# Side-chain replacements in a nanobody modelled against an Imm33-like protein

The binder covered a surface of a bacterial Imm33-like domain-containing protein made up of several strands, their neighbouring loops and a short helical stretch. Aromatic and aliphatic side chains lay there among numerous acidic ones. All structures and outcomes reported here came from a computational model and remained predictions, untested by experiment.

Target sequence: MLPTTEQLQVAQRFAVLPLALTPSETVGVASNIRTALLPLNGLRHRPENGTSGWYLWAGEQFSEDPDFFRPLHHEHLSDWCPAAMPYLALPPGWRFLVAPDYEDVWFDEMLLEID

Starting nanobody (VHH) sequence: QVQLQESGGGLVQAGGSLRLSCAASGNIRSIDSMGWYRQAPGKERELVASIFRGYGTDYADSVKGRFTISRDNAKNTVYLQMNSLKPEDTAVYYCAAKVILGITPGTGKLAEKYYWGQGTQVTVSS

The predicted pose of the binder on its target:
Amino acid sequence: MLPTTEQLQVAQRFAVLPLALTPSETVGVASNIRTALLPLNGLRHRPENGTSGWYLWAGEQFSEDPDFFRPLHHEHLSDWCPAAMPYLALPPGWRFLVAPDYEDVWFDEMLLEID
Amino acid sequence: QVQLQESGGGLVQAGGSLRLSCAASGNIRSIDSMGWYRQAPGKERELVASIFRGYGTDYADSVKGRFTISRDNAKNTVYLQMNSLKPEDTAVYYCAAKVILGITPGTGKLAEKYYWGQGTQVTVSS
């Protein structure tokens, strides 16, 4: 699947080669994603077993509930978390925090390490 | 690895003020949040205040309005301004950094790690 124009612009801004989602890949989406808590968080692991490696959640708190993240097919993402969409072609190891007046995007090599 | 160096503890009379500092070094790119915990004799370590990488702060109810956490990103240093100190604030204060290692793919569980400073004593006399 090709990256969107906005995704290409983000990849260019951070000087990375984009890695778009494939149609069959899922994104881990937190149960709180639609609560409007800020900031919106994303981090990307290496894709594995049908996952894109992306995990998204809202706010500054993280639940230890094992069901906190649920898989979502990429075609639903624009409805569920539109603010994340520009960042979703960032490659594994990248993370973002976004809000209407705030953006932080960075590489964290620890996200590439396997448990 | 993340290393934390605290300073600023000491003895102060009730109603006084102290400012704690915590300088972080090492793999600071991985730090998700920094904060202060305290432990009084015979008590469990408790959260005092935390500051998140991008967005906001959190405080224990017992210190709201009296303590302020802040950071200087150029120095990778977090501060705790402690005003209107009370004898019950007497404790060893520890700086902590939380690192998010990632989400375990099979379980969906957060993998995180805390790094701790050596602690600095704050003593508030009545």

Residues were numbered sequentially along each chain, without an antibody numbering scheme. Each step made replacements in the working design, the best binder up to that point, and was compared with it.

Step 1. F52Y added a hydroxyl to the binder's Phe52 in CDR2, which lay against target Glu60. The modelled interface was essentially unchanged. Tyrosine kept that contact and formed a hydrogen bond to target Gln61, apparently of little net value. Phe52 was retained.

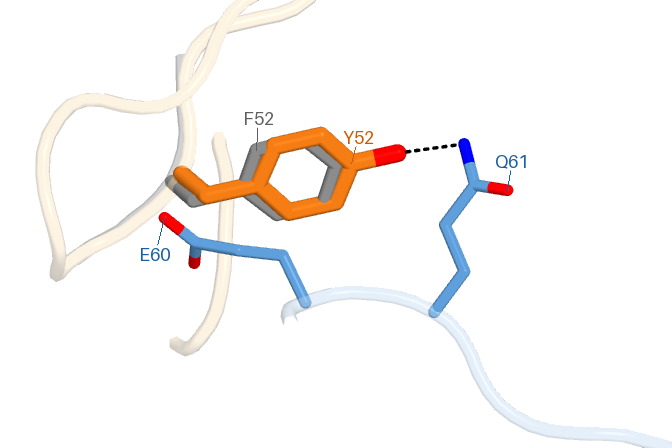
F52Y beside target Glu60 and Gln61, with the old side chain gray, the new one orange and target residues blue. Throughout, dashed lines are the polar contacts of just the one model drawn; only those that persist from model to model count as bonds in the text.

Step 2. Y55L replaced the binder's CDR2 tyrosine that rested on target Tyr102. The variant scored level with the working design and was not kept. Leucine only grazed target Glu60 and Tyr102, suggesting that the ring contributed little at this stage.

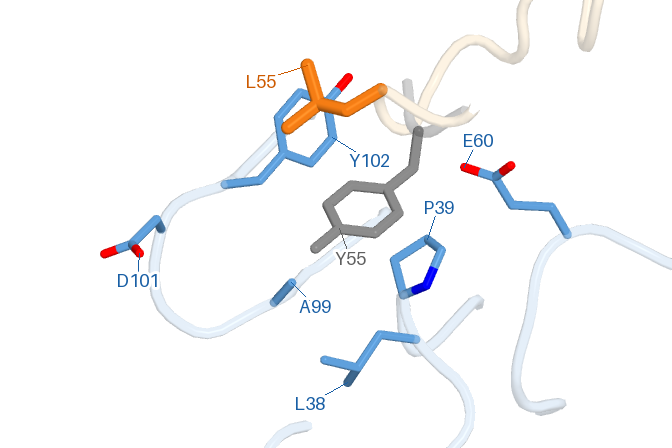
Y55L near target Pro39, Glu60 and Tyr102.

Step 3. R53L + Y55I altered the same tyrosine together with the binder's Arg53, which lay across target Leu97 and Trp106 and formed a salt bridge with Asp104. The modelled interface deteriorated sharply, and the binder could no longer be placed reliably. Since position 55 had tolerated leucine, loss of the arginine was the likelier cause, although the pair did not establish this. Both were discarded.

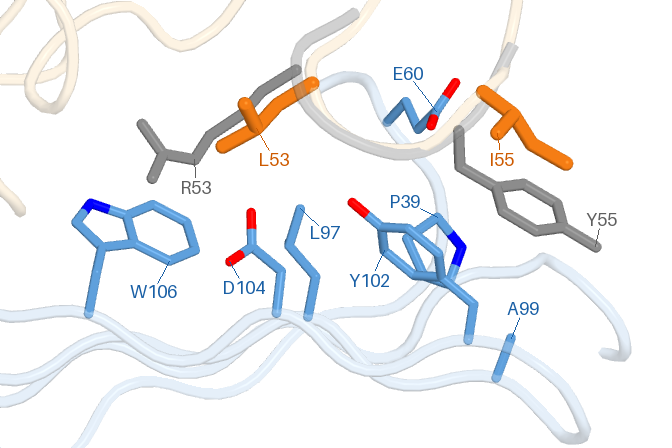
R53L + Y55I with target Leu97, Tyr102, Asp104 and Trp106.

Step 4. E112S removed a charge from the binder's CDR3, where Glu112 had no consistent contact with the target. The modelled interaction got stronger, and this variant became the working design. Ser112 formed a hydrogen bond to target Glu64, while binder Phe52, Lys98 and Lys109 gained contacts with target Gln61, Phe62 and Glu64, respectively. Removing a carboxylate near Glu64 probably relieved repulsion and let the surfaces approach.

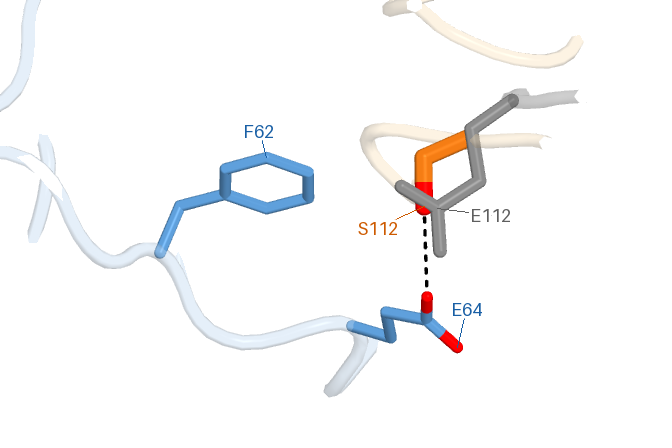
E112S beside target Phe62 and Glu64.

Step 5. S30R + L110F enlarged two binder residues: Ser30 in CDR1, hydrogen-bonded to target Asp108, and Leu110 in CDR3, nestled against target Trp57, Phe62 and Phe69. The score held steady. Arg30 formed a salt bridge with Asp108 and touched target Met110, and Phe110 additionally reached target Phe68. However, binder Ile100, Ile103 and Lys109 each lost a contact, possibly offsetting the gains. Neither replacement was kept.

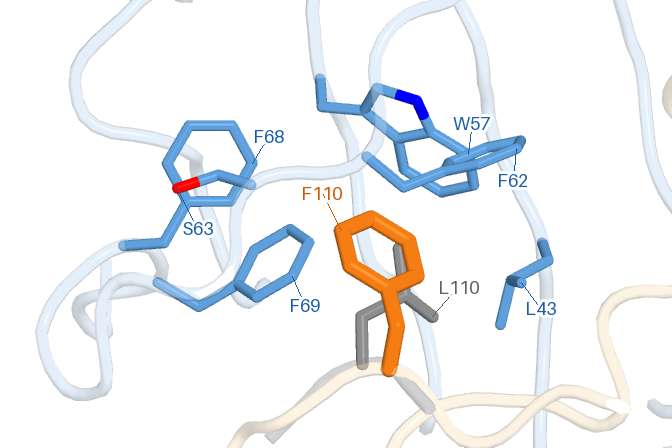
L110F among target Trp57, Phe62, Phe68 and Phe69.

Step 6. D32N + R53K changed the binder's Asp32, by then only loosely touching target Glu60, Phe62 and Arg95, and Arg53, which contacted target Leu97, Trp106, Asp104 and, through its backbone, Tyr102. This pair scored below the working design and was dropped. Lysine reproduced the arginine's contacts, but Asn32 merely brushed Glu60, and binder Ser30 lost its hydrogen bond to target Asp108. Either a looser CDR1 or the smaller charged group at position 53 could have been responsible.

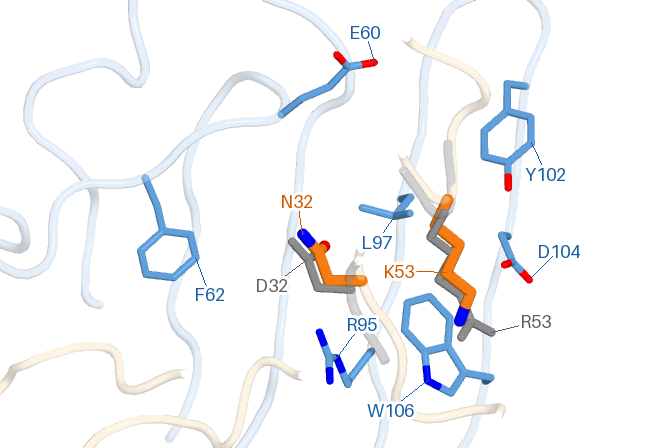
R53K + D32N with target Arg95, Leu97, Asp104 and Trp106.

Step 7. F52R + G56S replaced the binder's Phe52, lying against target Glu60 and Gln61, and Gly56, whose backbone was hydrogen-bonded to Glu60. The modelled interface improved, and both replacements entered the working design. Arg52 formed a salt bridge with Glu60, made hydrogen bonds to target Asn41 and the Gly59 backbone, and touched Leu97. Ser56 also formed a hydrogen bond to Glu60. Nearby, binder Gly54 gained a backbone hydrogen bond to target Tyr102 as Arg53 lost its own, and binder Tyr55 reached target Pro39. Polar partners around Glu60 plausibly seated CDR2 better, but neither replacement could be credited alone.

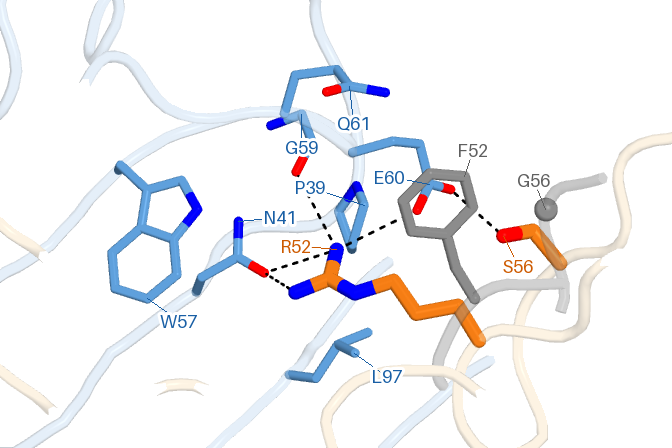
F52R + G56S with target Asn41, Gly59, Glu60 and Leu97.

Step 8. G54P placed proline at the binder glycine whose backbone bonded to target Tyr102. The modelled interaction became much weaker, so glycine stayed. Pro54 touched target Pro39 and Tyr102, but the hydrogen bond disappeared. Proline lacks an amide hydrogen and restricts backbone angles, either of which could have disturbed this turn.

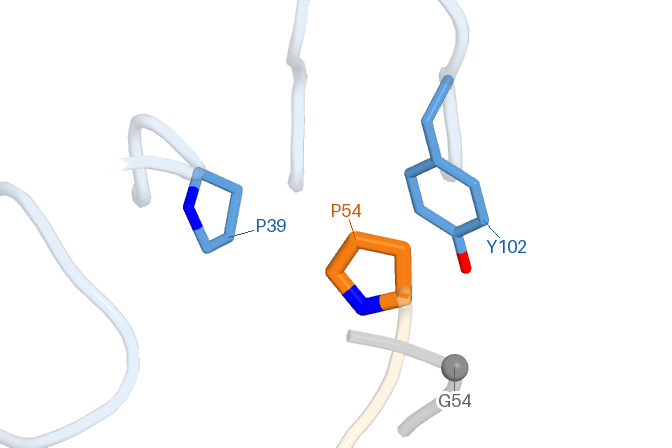
G54P near target Pro39 and Tyr102, with the old binder overlaid on the new pose.

Step 9. I103S shortened the binder's Ile103 in CDR3, which rested against target His45, Tyr55 and Phe69 and made a backbone hydrogen bond to His45. The variant scored about the same and was not adopted. Serine made only glancing contacts, including with target His45 and Arg46, while binder Asn27 and Ser30 gained contacts with target Glu109 and Met110. Those gains may have compensated, or the isoleucine mattered less than its burial suggested.

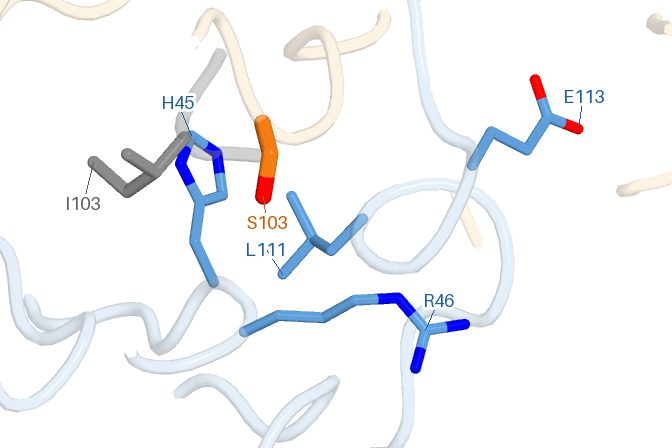
I103S near target His45, Arg46, Leu111 and Glu113, with the old binder overlaid on the new pose.

Step 10. K98R exchanged one basic residue for another where the binder's CDR3 met target Phe62. The modelled interface neither improved nor deteriorated appreciably. Arg98 formed a hydrogen bond to the backbone of target Glu60 instead, apparently an even trade. Lys98 remained.

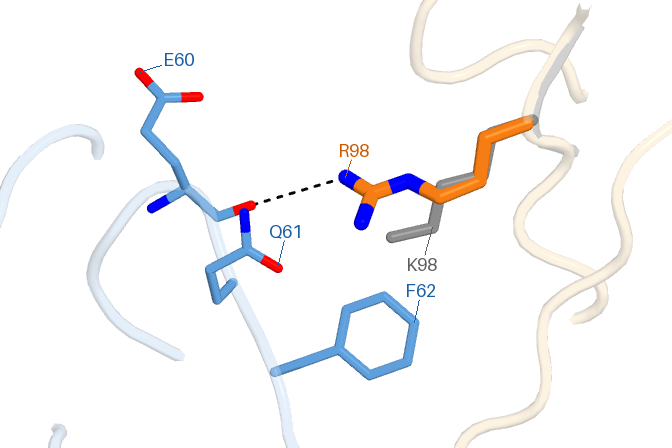
K98R beside target Glu60, Gln61 and Phe62.

Step 11. R53I + S56D replaced the binder's Arg53, in contact with target Leu97, Trp106 and Asp104, and Ser56, hydrogen-bonded to target Glu60. The pair scored far below the working design and was rejected. The model found no dependable binding arrangement. Isoleucine could not pair with Asp104, and aspartate would be expected to repel Glu60, so both may have contributed.

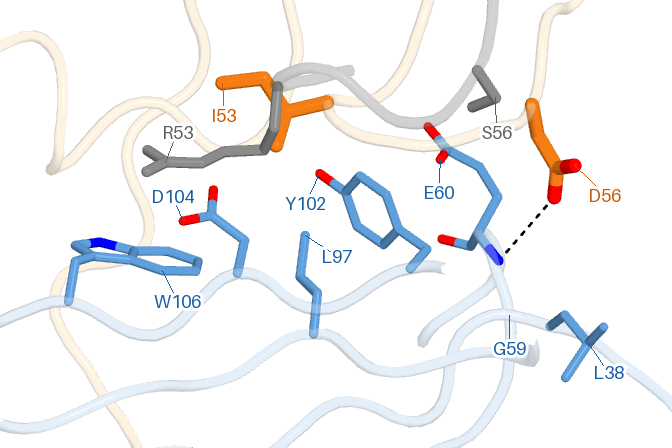
R53I + S56D with target Glu60, Leu97, Asp104 and Trp106.

Step 12. R52Y + K109R changed the binder's Arg52, engaged with target Asn41, Gly59, Glu60 and Leu97, and Lys109, which leaned on target Glu64. The modelled interaction was about as strong as before, and the working design stood. Tyr52 kept a hydrogen bond to Asn41 and lay against target Pro39, Glu60 and Leu97. Arg109 bonded to the Glu64 backbone and touched target Pro66. The salt bridge at position 52 thus seemed dispensable, at least in this combination.

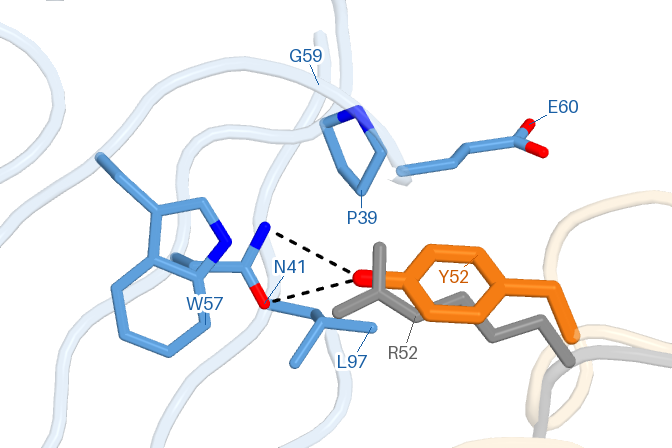
R52Y among target Pro39, Asn41, Glu60 and Leu97.

Step 13. G54D + Y55L altered the binder's Gly54, backbone-bonded to target Tyr102, and Tyr55, now surrounded by target Leu38, Pro39, Glu60, Leu97, Ala99 and Tyr102. The modelled interface deteriorated greatly, and both were discarded. Asp54 touched Tyr102 without the hydrogen bond, Leu55 made no stable contact, and binder Arg52 lost its hold on target Asn41, Gly59 and Leu97. Leucine had been tolerated in step 2, so either the aspartate was the main cause or the tyrosine had since become more important.

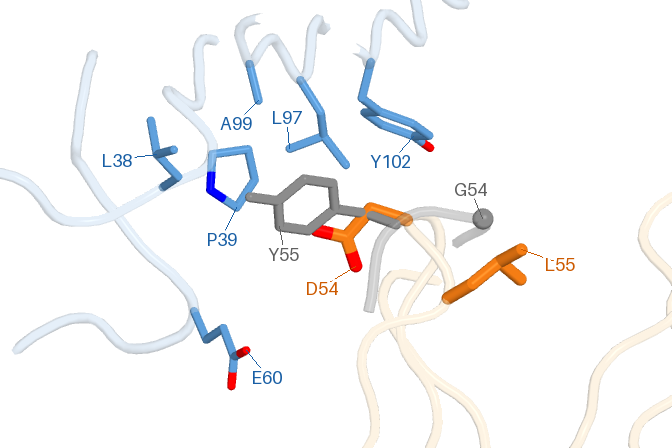
Y55L + G54D with target Leu38, Pro39, Ala99 and Tyr102.

Step 14. R53A cut back the binder arginine that spanned target Leu97, Trp106 and Asp104. On its own, it made the modelled interaction far weaker and was not kept. Ala53 had only a backbone hydrogen bond to target Tyr102, while binder Gly54 lost its bond to that residue. This single replacement pointed to the Arg53 side chain as an anchor.

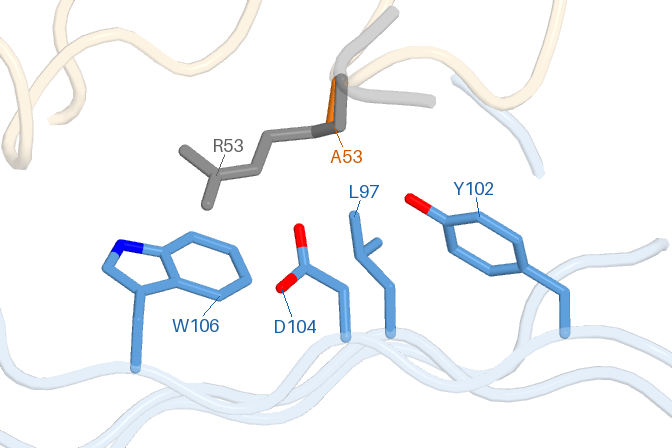
R53A with target Leu97, Tyr102, Asp104 and Trp106.

Step 15. S112G removed the side chain of the binder's Ser112, which at this point lay against target Phe62. The score was effectively unchanged, and serine stayed. Glycine only skimmed target Phe62 and Glu64. The benefit in step 4 therefore probably came from losing the glutamate more than from gaining a hydroxyl.

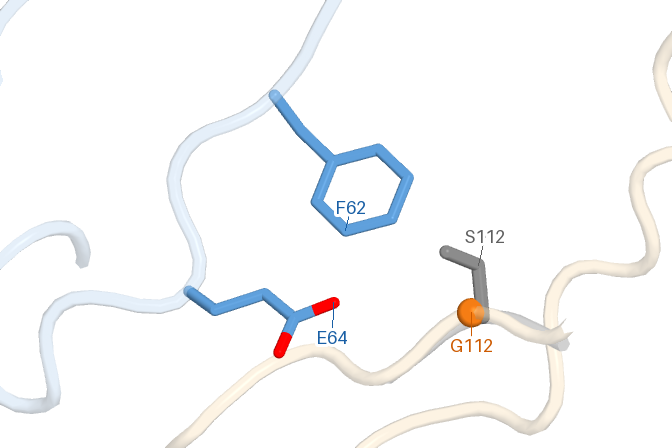
S112G beside target Phe62 and Glu64.

Step 16. R53N put a shorter, neutral polar residue in place of the binder arginine contacting target Leu97, Trp106 and Asp104. The variant fell far below the working design and was dropped. Asn53 made hydrogen bonds to Asp104 and, through its backbone, to target Tyr102, but no longer covered Leu97 or Trp106. Hydrogen bonding apparently could not substitute for length and positive charge.

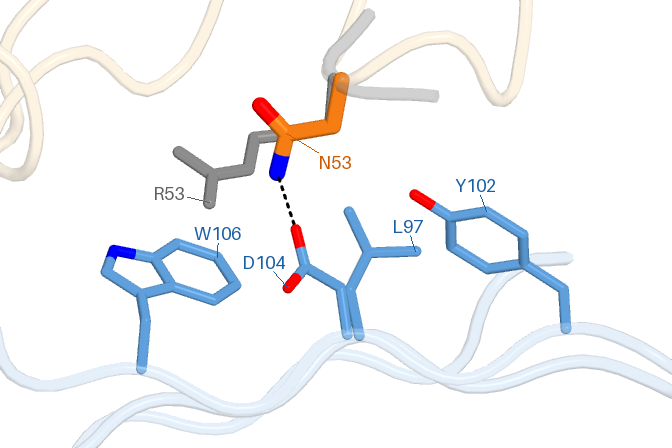
R53N with target Leu97, Tyr102, Asp104 and Trp106.

Step 17. Y55R replaced the binder tyrosine seated among target Leu38, Pro39, Glu60, Leu97, Ala99 and Tyr102. A large deterioration of the modelled interface followed, and tyrosine was retained. Arg55 formed a salt bridge with target Asp101, but of the former partners it kept only Tyr102, to which binder Gly54 lost its hydrogen bond. The new ion pair probably could not make up for vacating a largely nonpolar site.

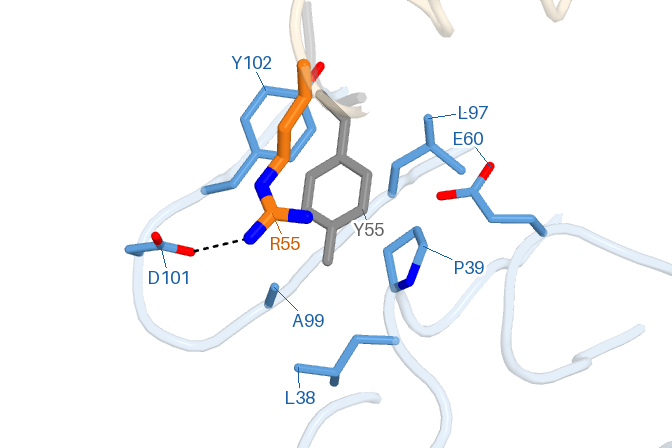
Y55R with target Leu38, Pro39, Asp101 and Tyr102.

The best design overall was that of step 7, carrying F52R + G56S + E112S. It scored far above the starting nanobody, and its interface was predicted with confidence.

Final sequence: QVQLQESGGGLVQAGGSLRLSCAASGNIRSIDSMGWYRQAPGKERELVASIRRGYSTDYADSVKGRFTISRDNAKNTVYLQMNSLKPEDTAVYYCAAKVILGITPGTGKLASKYYWGQGTQVTVSS

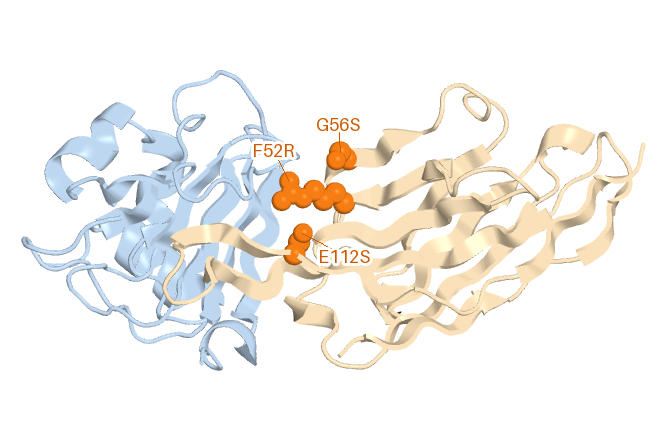
The final complex, with the target pale blue, the binder pale orange and side chains differing from the start shown as orange spheres.

The predictions favored an interface anchored by the binder's CDR2. Position 53 needed a long, positive side chain, best supplied by arginine, to cover target Leu97 and Trp106 and pair with Asp104. Glycine suited position 54, where the backbone bonded to target Tyr102. Tyrosine suited position 55 once it occupied the site around target Leu38, Pro39 and Ala99. Near target Asn41 and Glu60, the model favored a large hydrogen-bonding residue at binder position 52 (arginine, or tyrosine when accompanied by K109R) together with serine at 56.

In the binder's CDR3, a small neutral residue was favored at position 112, near target Glu64. Ile100 and Leu110 supplied nonpolar contacts around target Trp57 and Phe62, while positions 98 and 103 tolerated the replacements tried. The predictions argued against short or uncharged residues at binder position 53, proline at 54, arginine at 55 and glutamate at 112. Aspartate at 54 or 56 was also suspect, although each was tried only alongside another replacement.